Side-chain replacements in a minibinder against a bacterial EVE domain

The target was a bacterial EVE domain-containing protein.

Target sequence: MARAHWLVKSEPSTYSWDDLVREGGTRWDGVRNPVARGHLAAMKKGDLVLVYHSGEGKCVVGIARVAREAYPDPTSADGKWTAVDLEPVKPLKRPVTLAEIRGERALGDLPLVRQPRLSVMPVPKAQYERLLDLGNAPARAPRRSGGSVGSGDAGA

Starting binder sequence: QEYSIESMEEMIREMLRMMAQMNPELAEEYARRFQRLMEAADEYAPEEFHGQMAMFMRRMERALRQQMRNQQQ

Predicted complex (target, then binder):
Amino acid sequence: MARAHWLVKSEPSTYSWDDLVREGGTRWDGVRNPVARGHLAAMKKGDLVLVYHSGEGKCVVGIARVAREAYPDPTSADGKWTAVDLEPVKPLKRPVTLAEIRGERALGDLPLVRQPRLSVMPVPKAQYERLLDLGNAPARAPRRSGGSVGSGDAGA
Amino acid sequence: QEYSIESMEEMIREMLRMMAQMNPELAEEYARRFQRLMEAADEYAPEEFHGQMAMFMRRMERALRQQMRNQQQ
């Protein structure tokens, strides 16, 4: 059977792909959402994990690998929460933006699009491969943002 | 031993003041990073944002410690 693929979110001003590479790996802890905990618990050693920069970046930037399967999160006093260890594999040749992902019909069902507050999610193999294909192609000018309704902000 | 979001904000602001006394440009950079983190809060379940705040605080503490070492050379 195909190896499972995942995506994790990180805000890059807090912890970036470059930080992960510099450190050679990290414990992915502090997850306190039961759905995200369930996904961490399902990860297997060697599974591939897309790293997505949230906030201002909004792009997939790199591929990590599960280095250690789920274990009790040391930052949880009651042991109810789960951590895994991730290690870097390689960056994408270029970042793949959320806008590009939304422009791909094949990727529209990803939890990244459908569940915007979920930080750990599965990525079906076909969609994982499509994301990598986007990262191997030159970036396109963003022209499919549903009609260019001007770049003026409406303000709050 | 988990701090509240409000307590972590206070601790981060205190570290920013300390950093500003040693390196005002770096303090402004970390203030911008903190603002960007806070602006991303709705991309996380509330409980997971707690973890992002804790990580930011830990990394900022490391940066502050490095500034103190630089000041002693």
């Amino acid at each position: 059977m195909a190896r499972a693929h995942w995506l994790v979110k990180s805000e890059p001003s807090t912890y970036s792909w470059d930080d992960l590479v510099r450190e050679g790996g990290t414990r992915w802890d502090g997850v306190r959402n039961p759905v995200a905990r369930g996904h961490l618990a399902a990860m297997k050693k060697g599974d591939l994990v897309l790293v997505y920069h949230s906030g201002e970046g909004k792009c997939v930037v790199g591929i990590a690998r599960v280095a250690r399967e789920a274990y009790p999160d040391p930052t949880s006093a009651d042991g109810k929460w789960t951590a895994v260890d991730l290690e870097p594999v390689k960056p994408l040749k270029r970042p793949v933006t959320l806008a590009e992902i939304r422009g791909e019909r094949a990727l529209g069902d990803l939890p990244l699009v459908r569940q915007p507050r979920l930080s750990v999610m599965p990525v079906p193999k076909a969609q994982y491969e499509r994301l990598l294909d986007l990262g191997n192609a030159p970036a396109r000018a963003p022209r499919r943002s549903g009609g260019s309704v001007g770049s003026g902000d409406a303000g709050a | 031993q988990e701090y509240s979001i409000e307590s972590m904000e206070e601790m981060i602001r205190e570290m920013l003041r300390m950093m500003a006394q040693m390196n005002p440009e770096l303090a402004e950079e970390y203030a911008r990073r903190f603002q960007r983190l806070m602006e991303a809060a709705d991309e996380y379940a509330p409980e997971e944002f707690h973890g992002q705040m804790a990580m930011f605080m830990r990394r900022m503490e490391r940066a502050l410690r490095q500034q103190m070492r630089n000041q002693q050379q």

All structures and binding changes described here were predicted by computer, and none was measured in the lab.

E2M + A45V, when placed in the starting sequence, shifted predicted binding unfavorably. The binder's Glu2 had formed a salt bridge with target Arg32, which methionine cannot do, and its loop residue Ala45 had made a backbone-to-backbone hydrogen bond with target Arg117. The variant could not be placed reliably, so the cause stayed uncertain.

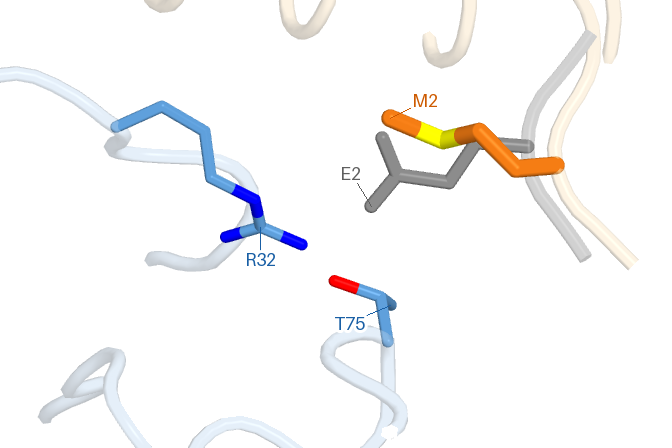
E2M near target Arg32 and Thr75, overlaid on the parent's pose, with the old side chain gray, the new one orange and target residues blue. Here and below, any dashes link polar atoms that lie close in one sampled model; the description keeps to bonds found in a majority of the models.

The predicted effect of A45L + Q52T was much weaker binding. Binder Gln52 had hydrogen-bonded to the backbone of target Glu11, and threonine may have been too short to reach. Leucine also added bulk where the binder's loop met target Arg117, so either replacement could have been responsible.

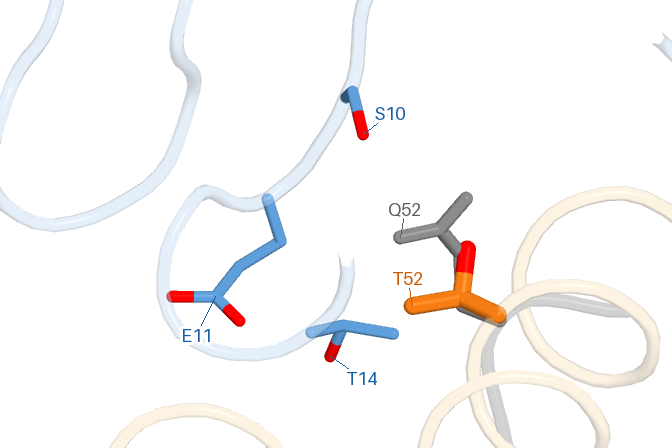
Q52T overlaid on the parent's pose, near target Ser10, Glu11 and Thr14.

With F56T in the binder, predicted affinity fell sharply. Phe56, in the third helix, had rested against target Thr14, and without it no dependable complex emerged. A small polar side chain probably could not replace the ring's broad nonpolar surface, whether against the target or within the binder itself.

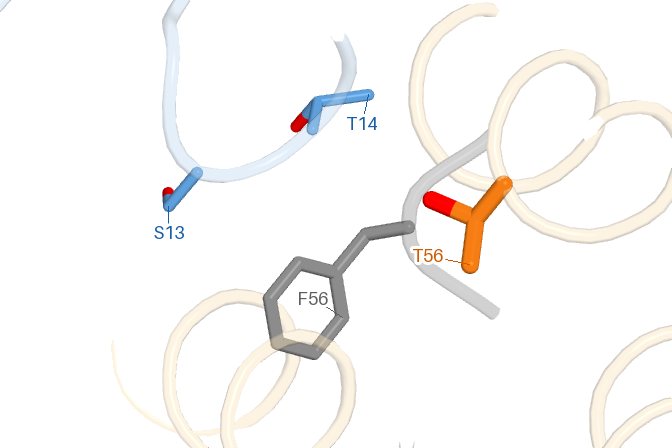
F56T beside target Ser13 and Thr14.

E43R + Q52M shifted predicted binding strongly for the worse. Glu43, in the binder's second helix, had packed against target Ser54, hydrogen-bonded to the Gly55 backbone and paired with Lys58. Arginine would face that lysine with a like charge, while methionine gave up the polar amide of Gln52. Their separate costs were unknown.

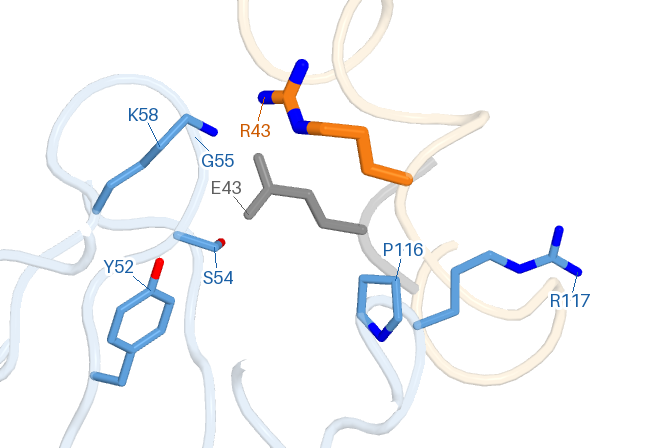
E43R overlaid on the parent's pose, near target Ser54, Gly55 and Lys58.

The expected effect of R36N + M55K was stronger binding, and this variant became the parent sequence. At binder position 36, a salt bridge with target Glu56 gave way to a hydrogen bond and packing with the same residue. Met55 had lain against target Thr14 and Tyr15, whereas Lys55 kept the Thr14 contact and formed a salt bridge with Asp29. Lysine plausibly suited this spot by combining a nonpolar stem with a positive tip, though neither replacement was tested alone. Elsewhere, binder Tyr44 gained contact with target Lys9, while the contacts of Glu2, Gln52 and Phe56 described above dropped out.

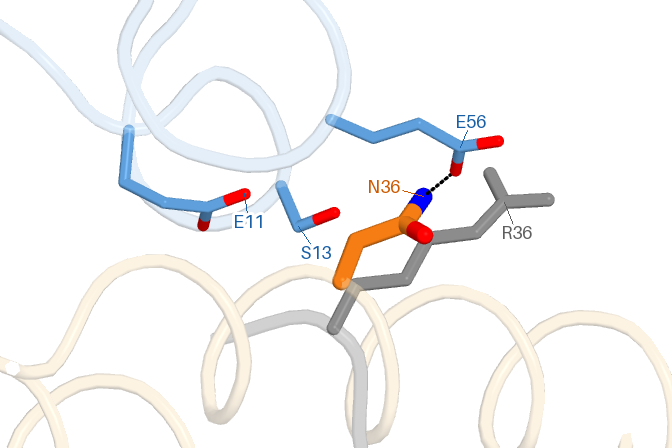
R36N with target Glu11, Ser13 and Glu56.

Once the binder carried E48I, its computed affinity dropped steeply. Glu48, in the third helix, had packed against target Val31 and hydrogen-bonded to Ser119. Isoleucine could offer packing but no side-chain hydrogen bond, which suggested that the carboxylate mattered here.

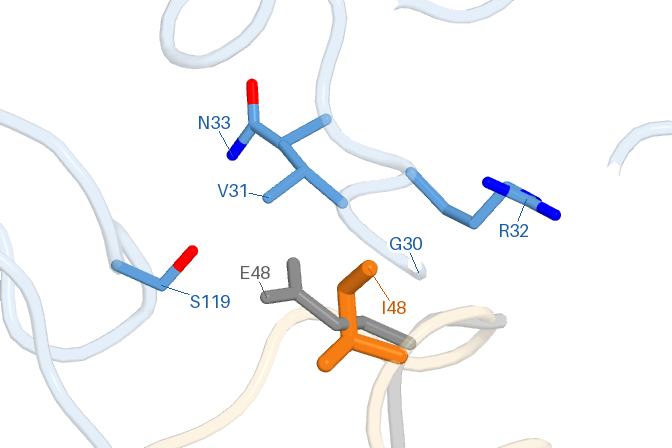
E48I overlaid on the parent's pose, near target Val31, Arg32, Asn33 and Ser119.

R33I + N36R, introduced into the parent sequence, moved predicted binding far in the unfavorable direction. Binder Arg33 had packed against target Ser13 and hydrogen-bonded to it through its own backbone, while Asn36 had engaged Glu56. The starting design had accommodated Arg36, so suspicion fell more on the short, branched isoleucine, without proof.

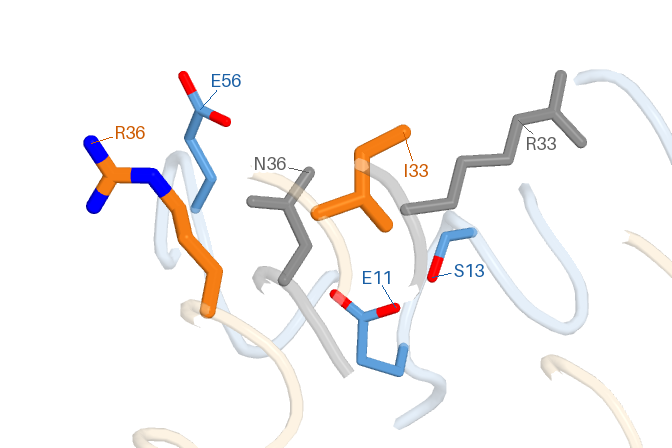
R33I + N36R near target Glu11, Ser13 and Glu56.

The computed result of Y44F + E48L was far weaker binding. Tyr44, in the binder's loop, had packed against target Lys9, Ser54 and Ser119 and hydrogen-bonded to Ser54 and the Glu11 backbone, while its own backbone bonded to Arg117. Phenylalanine kept the ring but lacked the hydroxyl, and leucine removed the Glu48 carboxylate, so two polar anchors probably went at once.

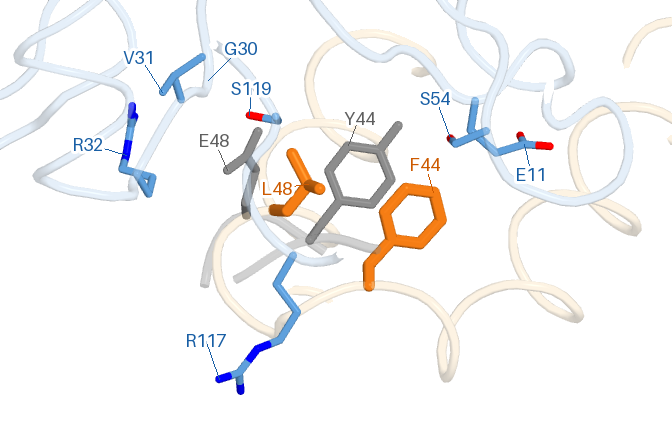
Y44F + E48L near target Glu11, Val31, Ser54 and Ser119.

With D42Q + E43S, the binder's predicted affinity fell a long way. Asp42 had only grazed target Pro116 and Arg117, but Glu43 had contacted Lys9, Ser54, Gly55 and Lys58. Serine is too short and uncharged to replace the Lys58 salt bridge, making it the likelier cause, although both replacements removed an acid near a basic target residue.

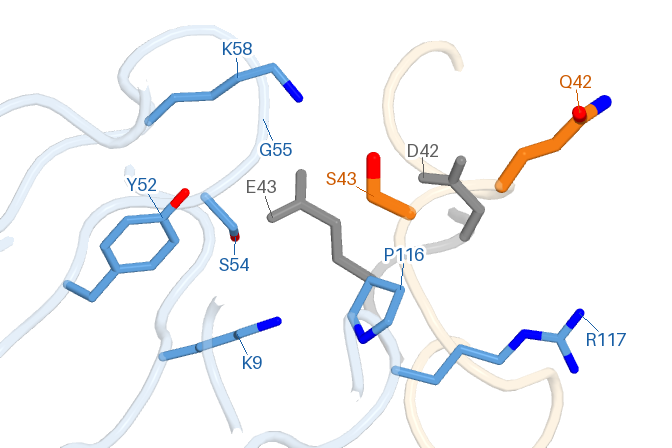
D42Q + E43S near target Lys9, Gly55, Lys58 and Arg117.

Placing A45L + E48Q in the parent sequence shifted modelled binding very unfavorably. Glutamine kept the length of binder Glu48 but not its charge, which may have weakened the bond to target Ser119. Leucine might instead have crowded the loop near target Arg117, and it had now appeared in two variants that lost a well-defined binding mode.

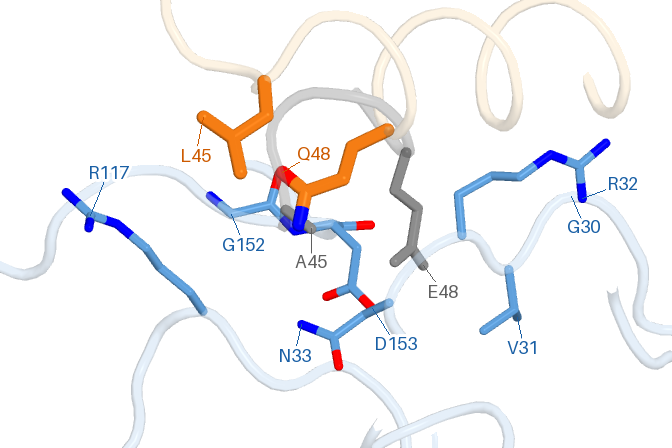
A45L + E48Q near target Val31, Arg32, Asn33 and Arg117.

The predicted consequence of E39L + Y44E was much weaker binding. Binder Glu39 had only brushed target Gly55 and Glu56, whereas Tyr44 had been among the most connected residues at the interface. Glutamate there removed the ring and brought a negative charge near target Glu11, which seemed the more probable explanation.

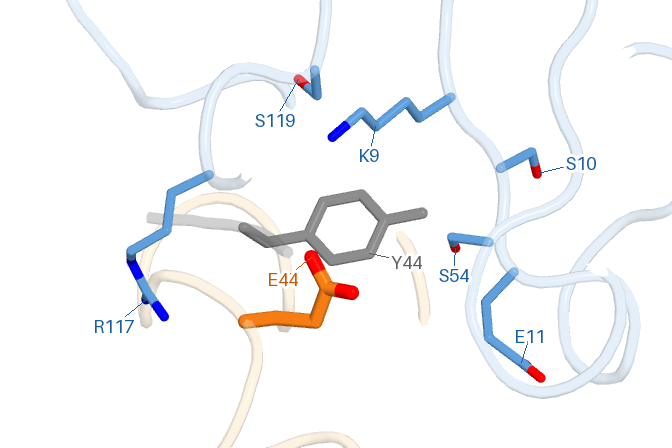
Y44E among target Lys9, Ser10, Glu11, Ser54 and Ser119.

When the binder carried Y44E + E47Q, computed affinity again dropped sharply. Glu47 had packed against target Arg32, and glutamine preserved its shape while removing a complementary charge. The replacement shared with the previous variant was Y44E, strengthening the inference that polar groups alone could not stand in for the ring.

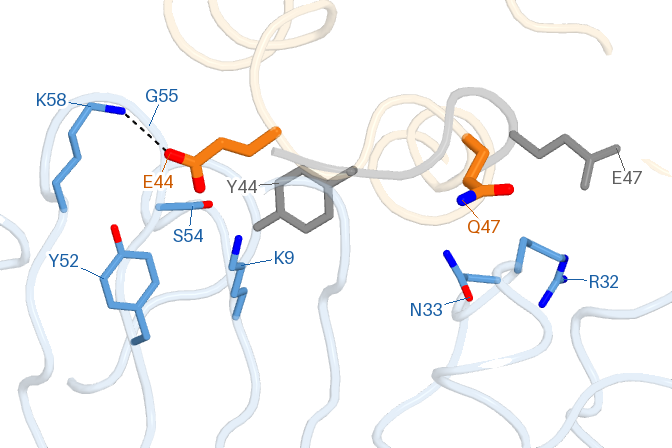
Y44E + E47Q near target Lys9, Arg32, Asn33 and Ser54.

D42L + Y44F shifted predicted binding markedly for the worse. This time binder Glu48 was intact, so the result pointed toward the missing Tyr44 hydroxyl and its bonds to target Ser54 and Glu11. Still, leucine replaced an acid near target Arg117, and that could have contributed despite the light contact Asp42 had made.

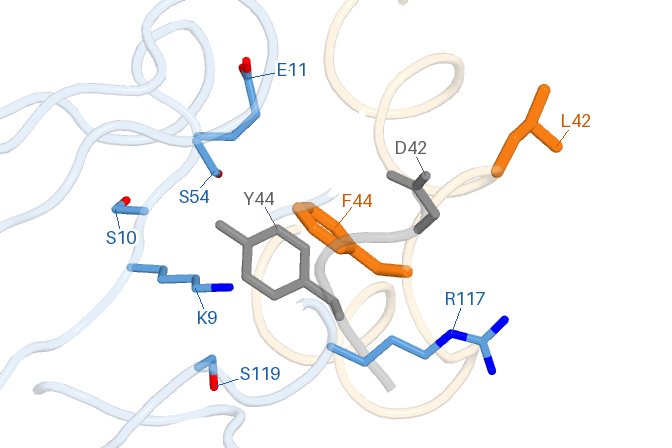
D42L + Y44F near target Lys9, Glu11, Ser54 and Arg117.

The modelled effect of N36W + D42E was far weaker binding. Tryptophan may have been too bulky and rigid to reproduce the hydrogen bond between binder Asn36 and target Glu56. D42E merely lengthened an acid at the edge of the interface, but with no trustworthy structure for the variant it could not be ruled out.

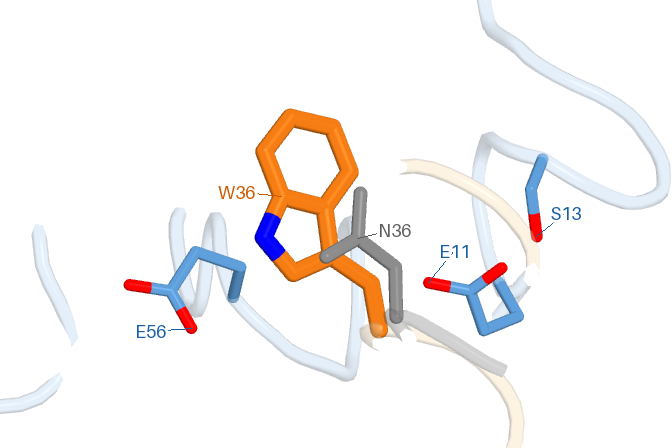
N36W near target Glu11, Ser13 and Glu56.

With Y44W, the binder's predicted affinity rose, and the replacement was carried forward. Trp44 kept the packing against target Lys9, Ser54 and Ser119 and extended it to Ser10 and Glu11. It lost the hydrogen bond to the Glu11 backbone but kept the one to Ser54, and binder Arg33 gained a bond to the target's Ser13 backbone. The indole apparently filled the site more fully while still supplying a hydrogen-bond donor. That fitted the earlier variants, since phenylalanine had no side-chain donor and glutamate had no ring.

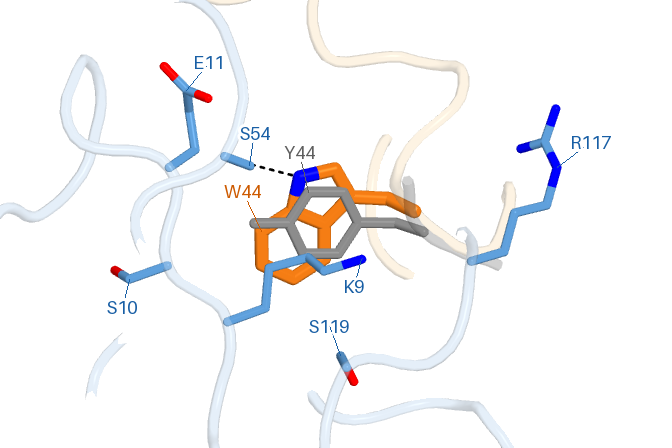
Y44W among target Lys9, Ser10, Glu11, Ser54, Arg117 and Ser119.

E10R + G51A, added to this parent sequence, shifted predicted binding favorably and was kept. Binder position 10, in the first helix, made no consistent target contact before or after, so contacts did not explain any part it played. Gly51 had also lacked a steady contact, but Ala51 settled against target Gly30, while the Trp44 backbone lost its bond to Arg117. The methyl group may have filled a small gap and steadied the third helix, though its effect was not isolated.

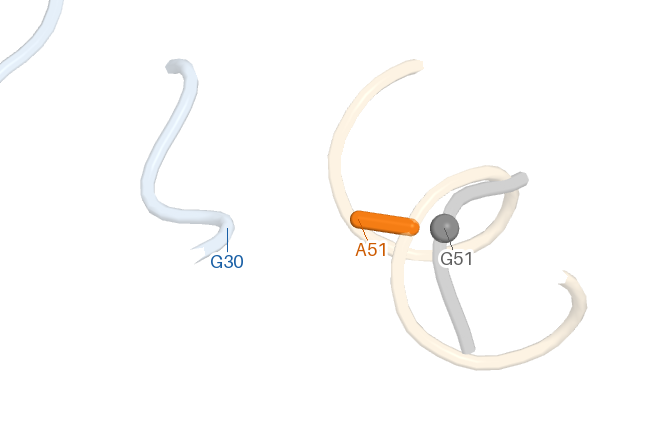
G51A beside target Gly30.

The best design overall carried E10R + R36N + Y44W + G51A + M55K. It was predicted to bind far better than the starting design, with a confidently modelled interface.

Final binder sequence: QEYSIESMERMIREMLRMMAQMNPELAEEYARRFQNLMEAADEWAPEEFHAQMAKFMRRMERALRQQMRNQQQ

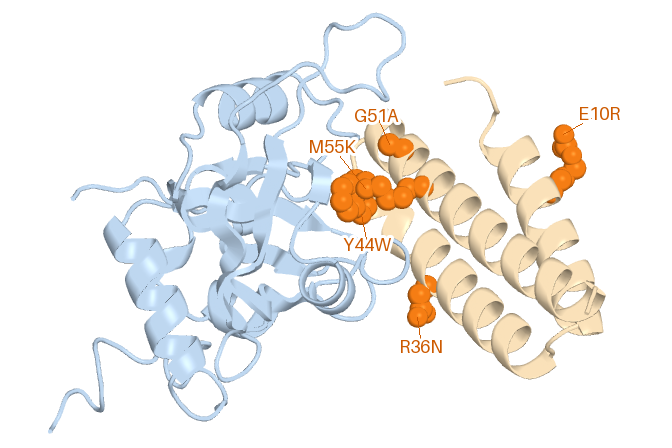
The final complex, with the target pale blue, the binder pale orange and side chains that differ from the start shown as orange spheres.

For this target, the predictions favored a large aromatic with a hydrogen-bond donor at binder position 44, best of all tryptophan, against target Lys9, Ser10, Glu11, Ser54 and Ser119. They favored flanking it with glutamates, at 43 for target Lys58 and Gly55, and at 48 for Ser119 and the Arg32 and Asn33 backbone. Phenylalanine at 56 covered target Ser13 and Thr14. Paired replacements gave more tentative support to Arg33 at target Ser13, Asn36 at Glu56, Ala51 at Gly30 and Lys55 at Asp29. Binder Leu37 against target Glu11 and Arg59 paired with Asp19 and Glu23 also contributed contacts, but were never varied.

The clearest things to avoid were isoleucine at 48 and threonine at 56, each predicted to be very costly alone. On evidence from pairs, the predictions also argued against losing the acid at 43, losing the ring or donor at 44, enlarging Ala45, placing tryptophan at 36 and replacing Asp42.